Q: The target is a kinesin light chain from Microcystis, possibly just one domain of it: MYKRSLSLIEQLLQENHPDVATSLNNLAELYKYQGRYAEAEPLYVRAIAIYQERLGENHPHTQTVRQNFMILLSRLSDKEL

The starting binder is a nanobody, numbered sequentially along its chain rather than by an antibody scheme: QVQLQESGGGLVQAGGSLRLSCAASGRTFLTVYMGWFRQAPGKEREFVATILWISGITYYTDSVKGRFTISRDNAKNTVYLQMNSLKPDDTAVYYCAALLPYNVNYNAASGYDYWGQGTQVTVSS

The two are predicted to dock like this:
């Protein structure tokens, strides 16, 4: 499961369609829920990059993924710092 | 607010090595990328290398691949740039920069929110 999921993630990271960003955000949310922050980080970053490019910085989807990522970062500061 | 302080610059012969350090302080928990840019006299500031803070994934400009290595120590909030096989063309002021999650374009200076004051690297032939 994990190895297969990582291969799928690598394929998704090369795609630029907004639906890919939605899938990346959803998978990142799952990893965040599981406490797998290092695996979630690149998925959030890529989803933000896609939404920002395709929909714009102020688009609700872009803002939502940023908010989801900010929650992860705040959890890391509570535990890591 | 994030403050960045570079160190480790200096004068070195071609073929030599230097290690740059960048210590971050302040609200560092929001940092997504920490990286290095450089500016040679009369040129634009250009991307050198960056690292994703949590995962450790790295990116490099083509001209430094295989010679420079970026790394980080999360406990010290510090990023390092190990520069090997230095060439005169690497002469520049090297700037540490931190990118927050608002713009994730890691290879453009305009995407980075906080900057250090720079450290001079001079490579003599």
């Amino acid at each position: 499961m994990y190895k297969r999921s990582l291969s799928l993630i690598e394929q998704l990271l090369q795609e630029n369609h907004p639906d890919v960003a939605t899938s990346l955000n959803n998978l990142a949310e799952l990893y965040k829920y599981q406490g797998r922050y290092a695996e979630a980080e690149p998925l959030y970053v890529r989803a933000i990059a896609i939404y920002q490019e395709r929909l714009g910085e102020n688009h609700p989807h872009t803002q939502t993924v940023r908010q989801n990522f900010m929650i992860l970062l705040s959890r890391l500061s509570d535990k890591e710092l | 607010q994030v403050q960045l302080q570079e160190s480790g610059g200096g004068l070195v012969q071609a073929g030599g090595s230097l290690r740059l350090s960048c210590a971050a302080s302040g609200r560092t928990f929001l940092t997504v990328y920490m990286g290095w840019f450089r500016q040679a006299p009369g040129k634009e500031r250009e991307f050198v290398a960056t690292i994703l803070w949590i995962s450790g994934i790295t990116y490099y400009t083509d001209s430094v691949k295989g010679r420079f290595t970026i790394s980080r120590d999360n406990a010290k909030n510090t990023v390092y740039l190990q520069m090997n096989s230095l060439k005169p063309d690497d002469t520049a002021v090297y700037y540490c920069a931190a990118l927050l999650p608002y713009n994730v374009n890691y290879n453009a200076a305009s995407g980075y929110d906080y900057w250090g004051q720079g450290t001079q690297v001079t490579v003599s032939s």

Where do they meet?

A: On a mostly helical surface of the target. The binder's CDR2 lies against target Y37, A38, E41, P42 and L76. CDR1 reaches target V45, F69 and S77, while CDR3 covers V45 to Q52 and R66 to L73. Every structure and outcome here is computed, and nothing is measured. Each trial mutates the baseline, the best binder so far.

Q: Is L52Y predicted to outperform the baseline?

A: No, it underperforms by a wide margin. L52 in CDR2 rests against target E41 and P42, and with tyrosine there the binder has no reliable placement. The larger ring may not fit.

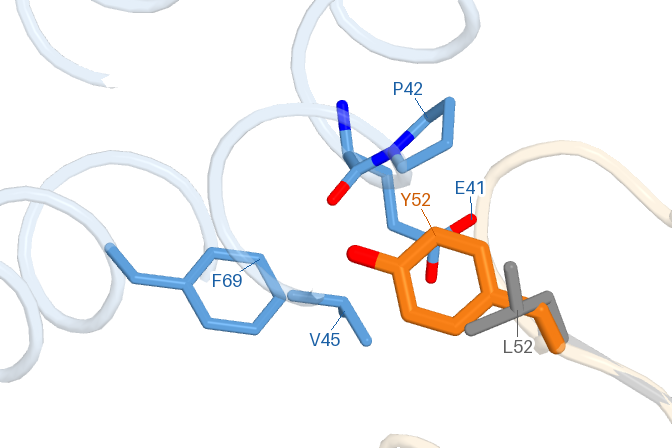
L52Y overlaid on the baseline pose near target E41, P42, V45 and F69, with the old side chain gray, the new one orange and target residues blue. Here and below, any dashes link polar atoms that lie close in one sampled model; the text goes by what most predictions agree on, which may be fewer bonds.

Q: Is Y33K+Y102R expected to bind more tightly or more loosely?

A: Much more loosely. Y33 in CDR1 covers target V45, and the backbone of Y102 in CDR3 hydrogen-bonds to target R66. The variant yields no dependable complex. Either new positive charge, or either lost ring, could be responsible.

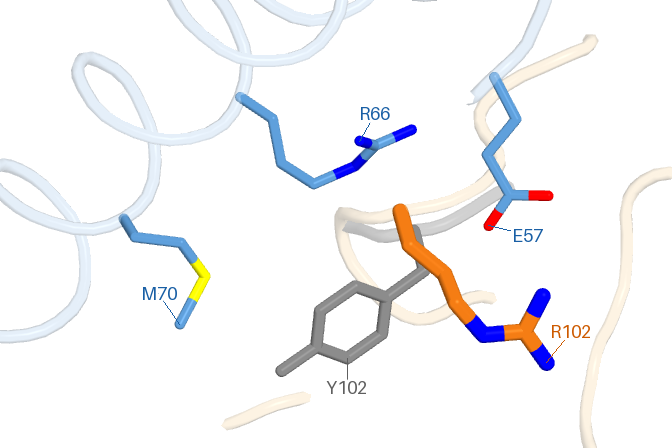
Y102R near target E57, R66 and M70.

Q: Is Y33V deleterious to predicted binding?

A: Yes, severely, and the binder's position becomes uncertain. Valine is hydrophobic but probably too short to replace tyrosine's ring against target V45.

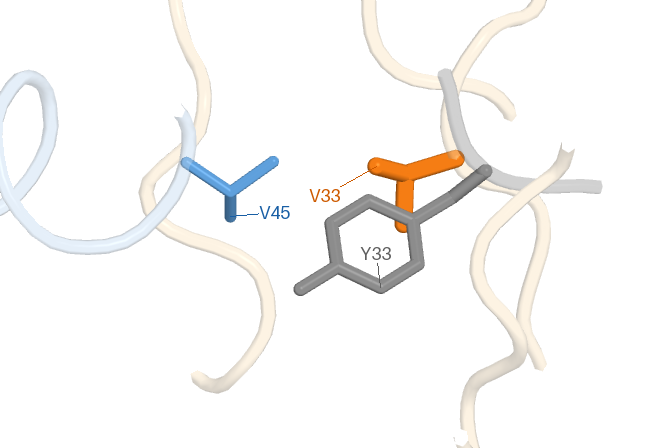
Y33V near target V45.

Q: True or false: with F29Y+I54E, modelled binding falls below the baseline's.

A: True, far below, with no trustworthy pose. F29 in CDR1 touches target S77. I54 in CDR2 nestles among target Y37, A38, E41 and L76, its backbone bonded to E41. A carboxylate in that largely nonpolar spot, beside another glutamate, is the likelier culprit, though neither mutation is isolated.

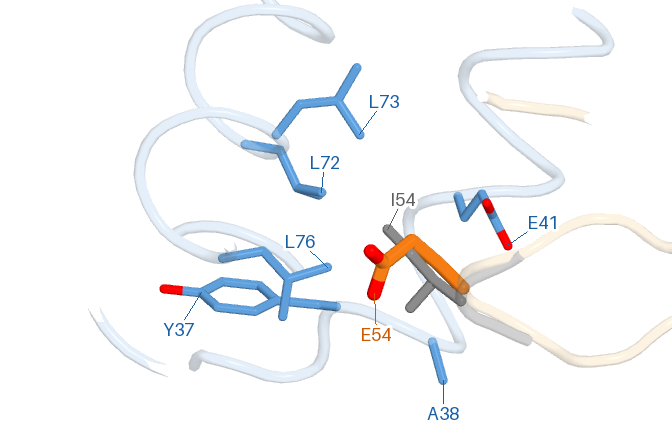
I54E overlaid on the baseline pose near target Y37, A38, E41 and L76.

Q: Would L52V+I54F give me a better predicted binder?

A: No, a much worse one, without a convincing placement. Both CDR2 residues stay hydrophobic, so shape seems to matter. Valine may fall short of target P42, or phenylalanine may crowd target Y37 and L76.

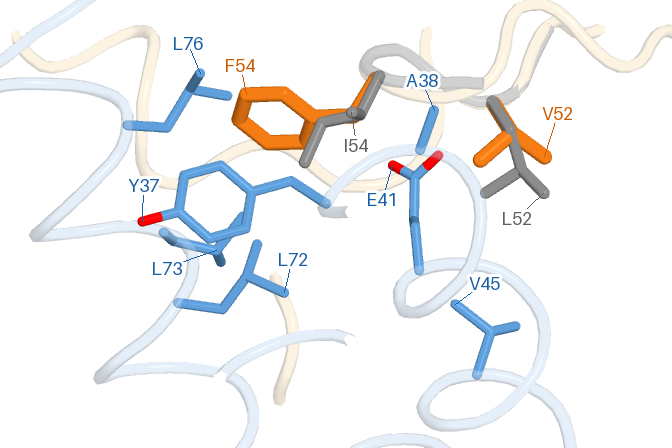
L52V+I54F overlaid on the baseline pose near target Y37, E41, V45 and L76.

Q: Does I54K+S55D outperform the baseline in the predictions?

A: No, it falls far behind, and the complex is unresolved. S55 in CDR2 touches target A38 and hydrogen-bonds to E41 through both backbone and side chain. Aspartate could repel that glutamate, while lysine brings charge into the nonpolar contacts of I54.

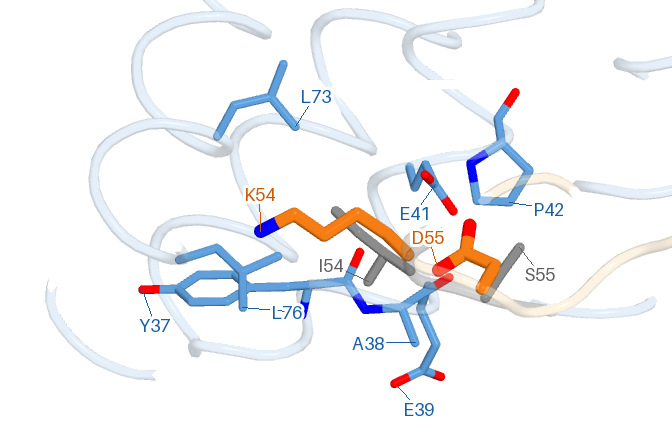
I54K+S55D overlaid on the baseline pose near target Y37, A38, E41 and P42.

Q: Does F29P+S55R tighten or loosen modelled binding?

A: It loosens it greatly, leaving no credible pose. Arginine might pair with target E41 in principle, but may be too bulky for serine's place. Proline could also distort CDR1 where it meets target S77.

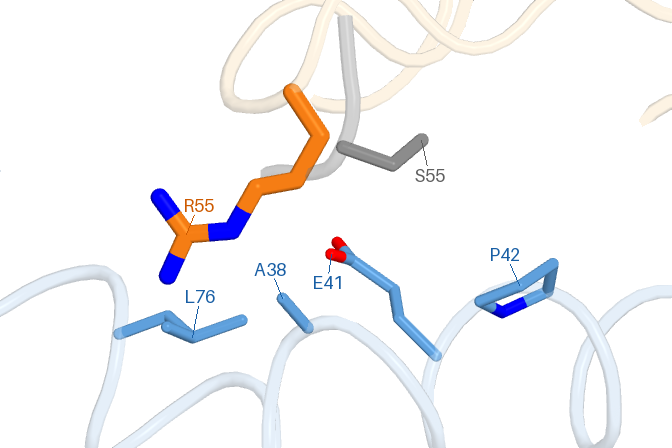
S55R near target A38, E41, P42 and L76.

Q: Is Y102D predicted to harm binding?

A: No, it is neutral, so the baseline stays. D102 keeps the hydrogen bond to target R66. That bond uses the binder's backbone, which plausibly explains why the ring is dispensable.

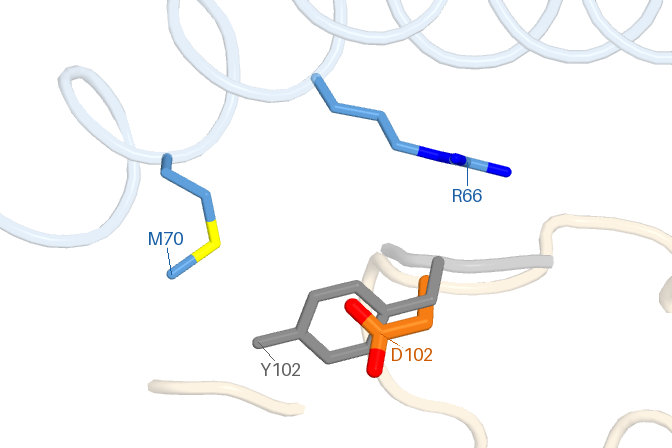
Y102D near target R66 and M70.

Q: True or false: P101K is expected to bind less well than the baseline.

A: True. P101 in CDR3 sits against target F69, M70 and L73, whereas lysine keeps only M70. Proline's compact, nonpolar ring seems better suited to that greasy patch, and may also steady the loop.

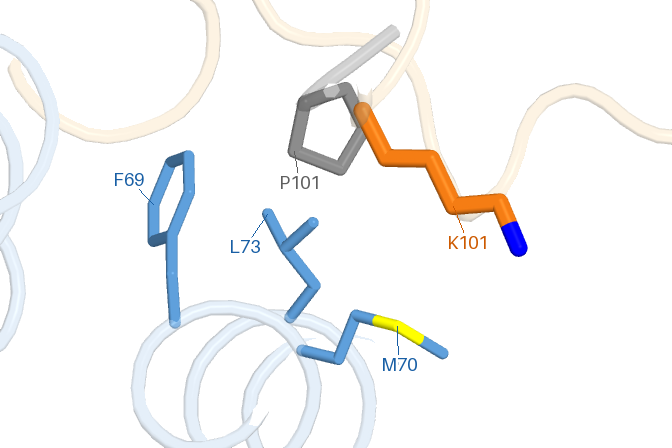
P101K near target F69, M70 and L73.

Q: Would S55A make a better binder, going by the predictions?

A: No, an equivalent one, and it is not kept. Alanine loses the side-chain bond to target E41, retains the backbone bond, and touches target P42 instead of A38. The hydroxyl appears optional.

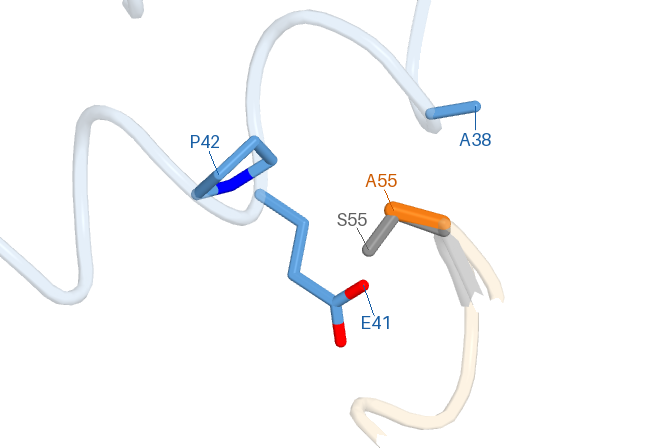
S55A near target A38, E41 and P42.

Q: Is L30M+N105T predicted to outperform the baseline?

A: Yes, and it becomes the new baseline. L30 in CDR1 only grazes target M70 and L73, while the longer, flexible methionine settles against both and reaches S74. Position 105 in CDR3 makes no consistent contact before or after. The added packing is a plausible cause, but the pair cannot be separated.

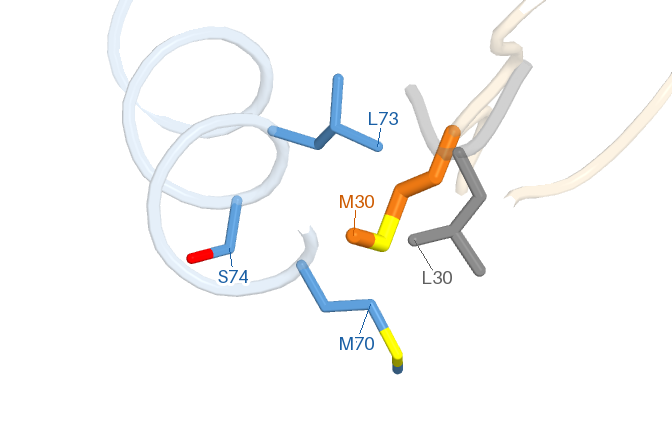
L30M near target M70, L73 and S74.

Q: Is modelled binding tighter or looser with L52K?

A: Far looser, with no reliable complex. Lysine offers target E41 an opposite charge, but gives up leucine's fit against E41 and P42. As tyrosine also fails here, leucine's particular shape probably matters.

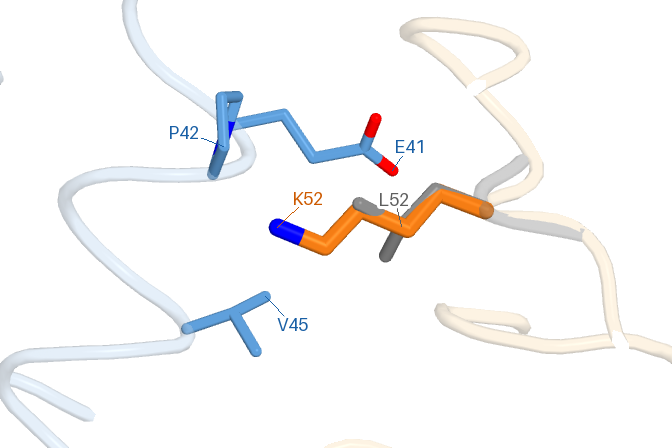
L52K overlaid on the baseline pose near target E41, P42 and V45.

Q: Is P101E deleterious in the predictions?

A: Yes. In this baseline, P101 has a backbone bond to target R66 as well as its contacts with F69, M70 and L73. Glutamate holds none of them steadily. Either sign of charge seems a poor substitute for proline.

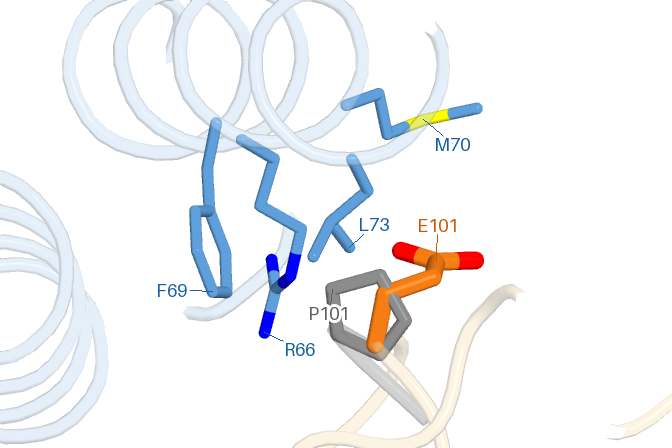
P101E near target R66, F69, M70 and L73.

Q: True or false: Y33S weakens predicted binding.

A: True, by a lot. Serine loses target V45 and finds no lasting partner. The binder's I54 picks up target L72, evidently without compensating. As with valine, a small side chain seems unable to do the ring's job.

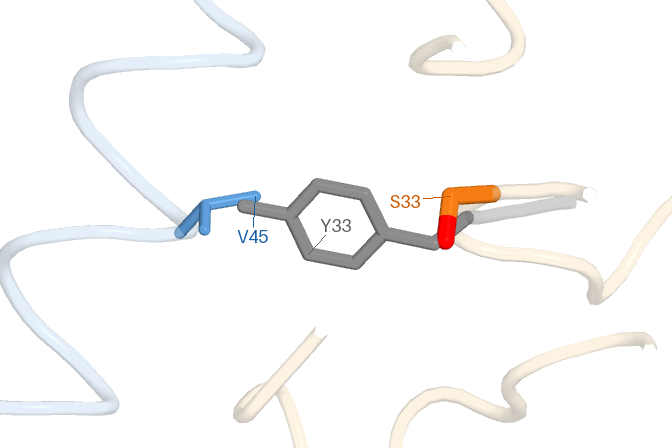
Y33S near target V45.

Q: Would S55N give me a better modelled binder?

A: No, a far worse one, with no dependable placement. Asparagine can form hydrogen bonds, yet fails where alanine is tolerated. That suggests space beside target A38 and E41 is the constraint.

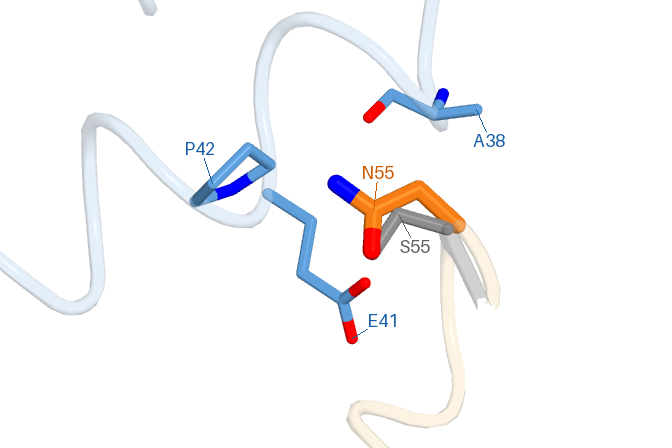
S55N overlaid on the baseline pose near target A38, E41 and P42.

Q: Is S55R+P101D expected to beat the baseline?

A: No, it trails badly, and its pose is uncertain. It puts bulk beside target E41 and charge against target F69, M70 and L73. Both resemble earlier harmful mutations, though their shares of this loss are unknown.

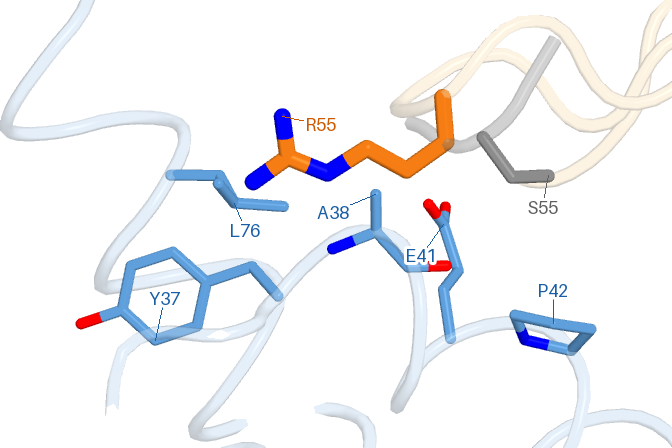
S55R near target Y37, A38, E41, P42 and L76.

Q: Is M30Q+P101Q predicted to bind more tightly or more loosely?

A: More loosely. M30 and P101 both lean on target M70 and L73, and neither glutamine keeps a stable contact. Even uncharged polar groups appear ill-suited to this patch, although the two mutations act together.

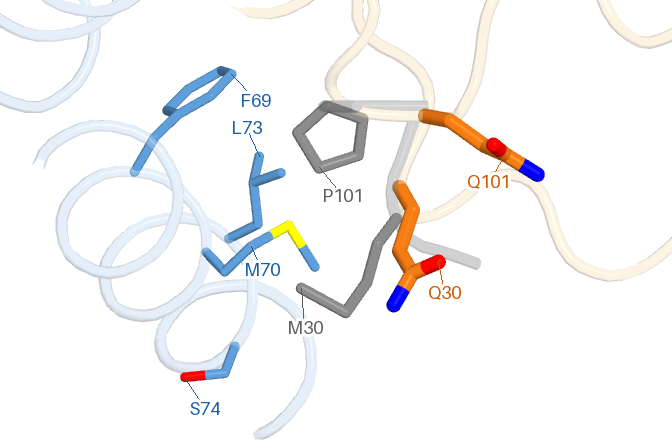
M30Q+P101Q near target F69, M70, L73 and S74.

Q: Does I54L hurt predicted binding?

A: No, it helps, and joins the baseline. Leucine keeps target Y37, A38, E41 and L76, plus the backbone bond to E41. It drops a contact that I54 makes with target L73 in the preceding baseline, and the binder's S55 loses target A38. The contacts do not explain the gain, but leucine's different branching may fit more comfortably.

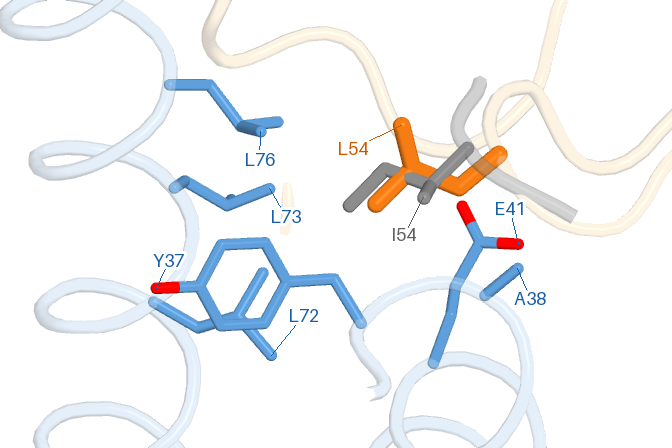
I54L near target Y37, A38, E41, L73 and L76.

Q: True or false: with F29R, modelled binding drops below the baseline's.

A: False, it improves, and the mutation is kept. Arginine lies against target S77 just as phenylalanine does, so the contacts give no clear reason. A polar side chain may simply suit this edge of the site.

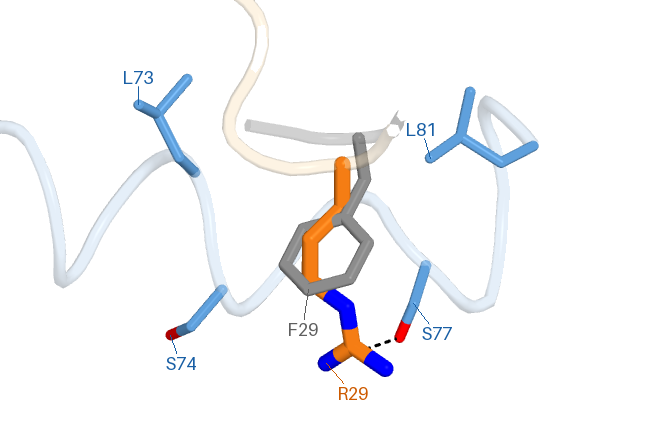
F29R near target L73, S74, S77 and L81.

Q: Which design is best overall?

A: The one carrying F29R+L30M+I54L+N105T: QVQLQESGGGLVQAGGSLRLSCAASGRTRMTVYMGWFRQAPGKEREFVATILWLSGITYYTDSVKGRFTISRDNAKNTVYLQMNSLKPDDTAVYYCAALLPYNVTYNAASGYDYWGQGTQVTVSS

It is predicted to bind far better than the start, with a confidently modelled interface. In this complex, M30 retains only target L73, and T105 hydrogen-bonds to target Q52.

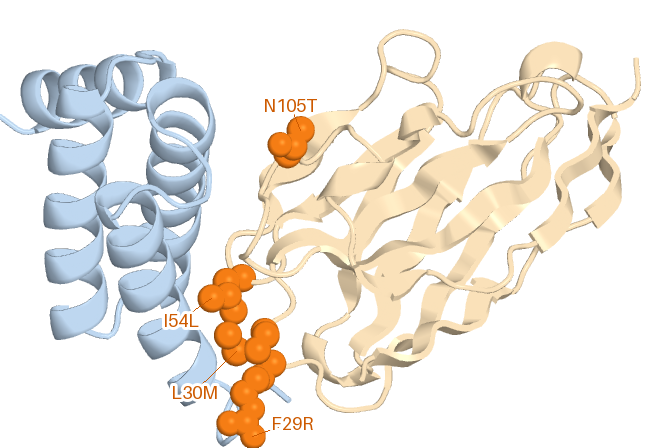
The whole final complex, with the target pale blue, the binder pale orange and side chains that differ from the start as orange spheres.

Q: What does this target want from a binder?

A: The predictions favor closely fitted nonpolar side chains, supported by backbone hydrogen bonds to target E41 and R66. In CDR1, they favor the large ring of Y33 over target V45, methionine at 30 near target L73 (gained alongside T105), and arginine at 29 beside target S77. In CDR2, they favor leucine at both 52 and 54, and a small residue, serine or alanine, at 55. In CDR3, they favor proline at 101 against target F69, M70 and L73, while 102 accepts aspartate as well as tyrosine. The binder's V32, I57, N103 and V104 also make contacts, but no trial varies them.

The predictions argue against shrinking 33, replacing leucine at 52, enlarging 55, or putting charged or polar groups at 101, and probably at 54. A nearby opposite charge on the target does not appear to make up for lost packing.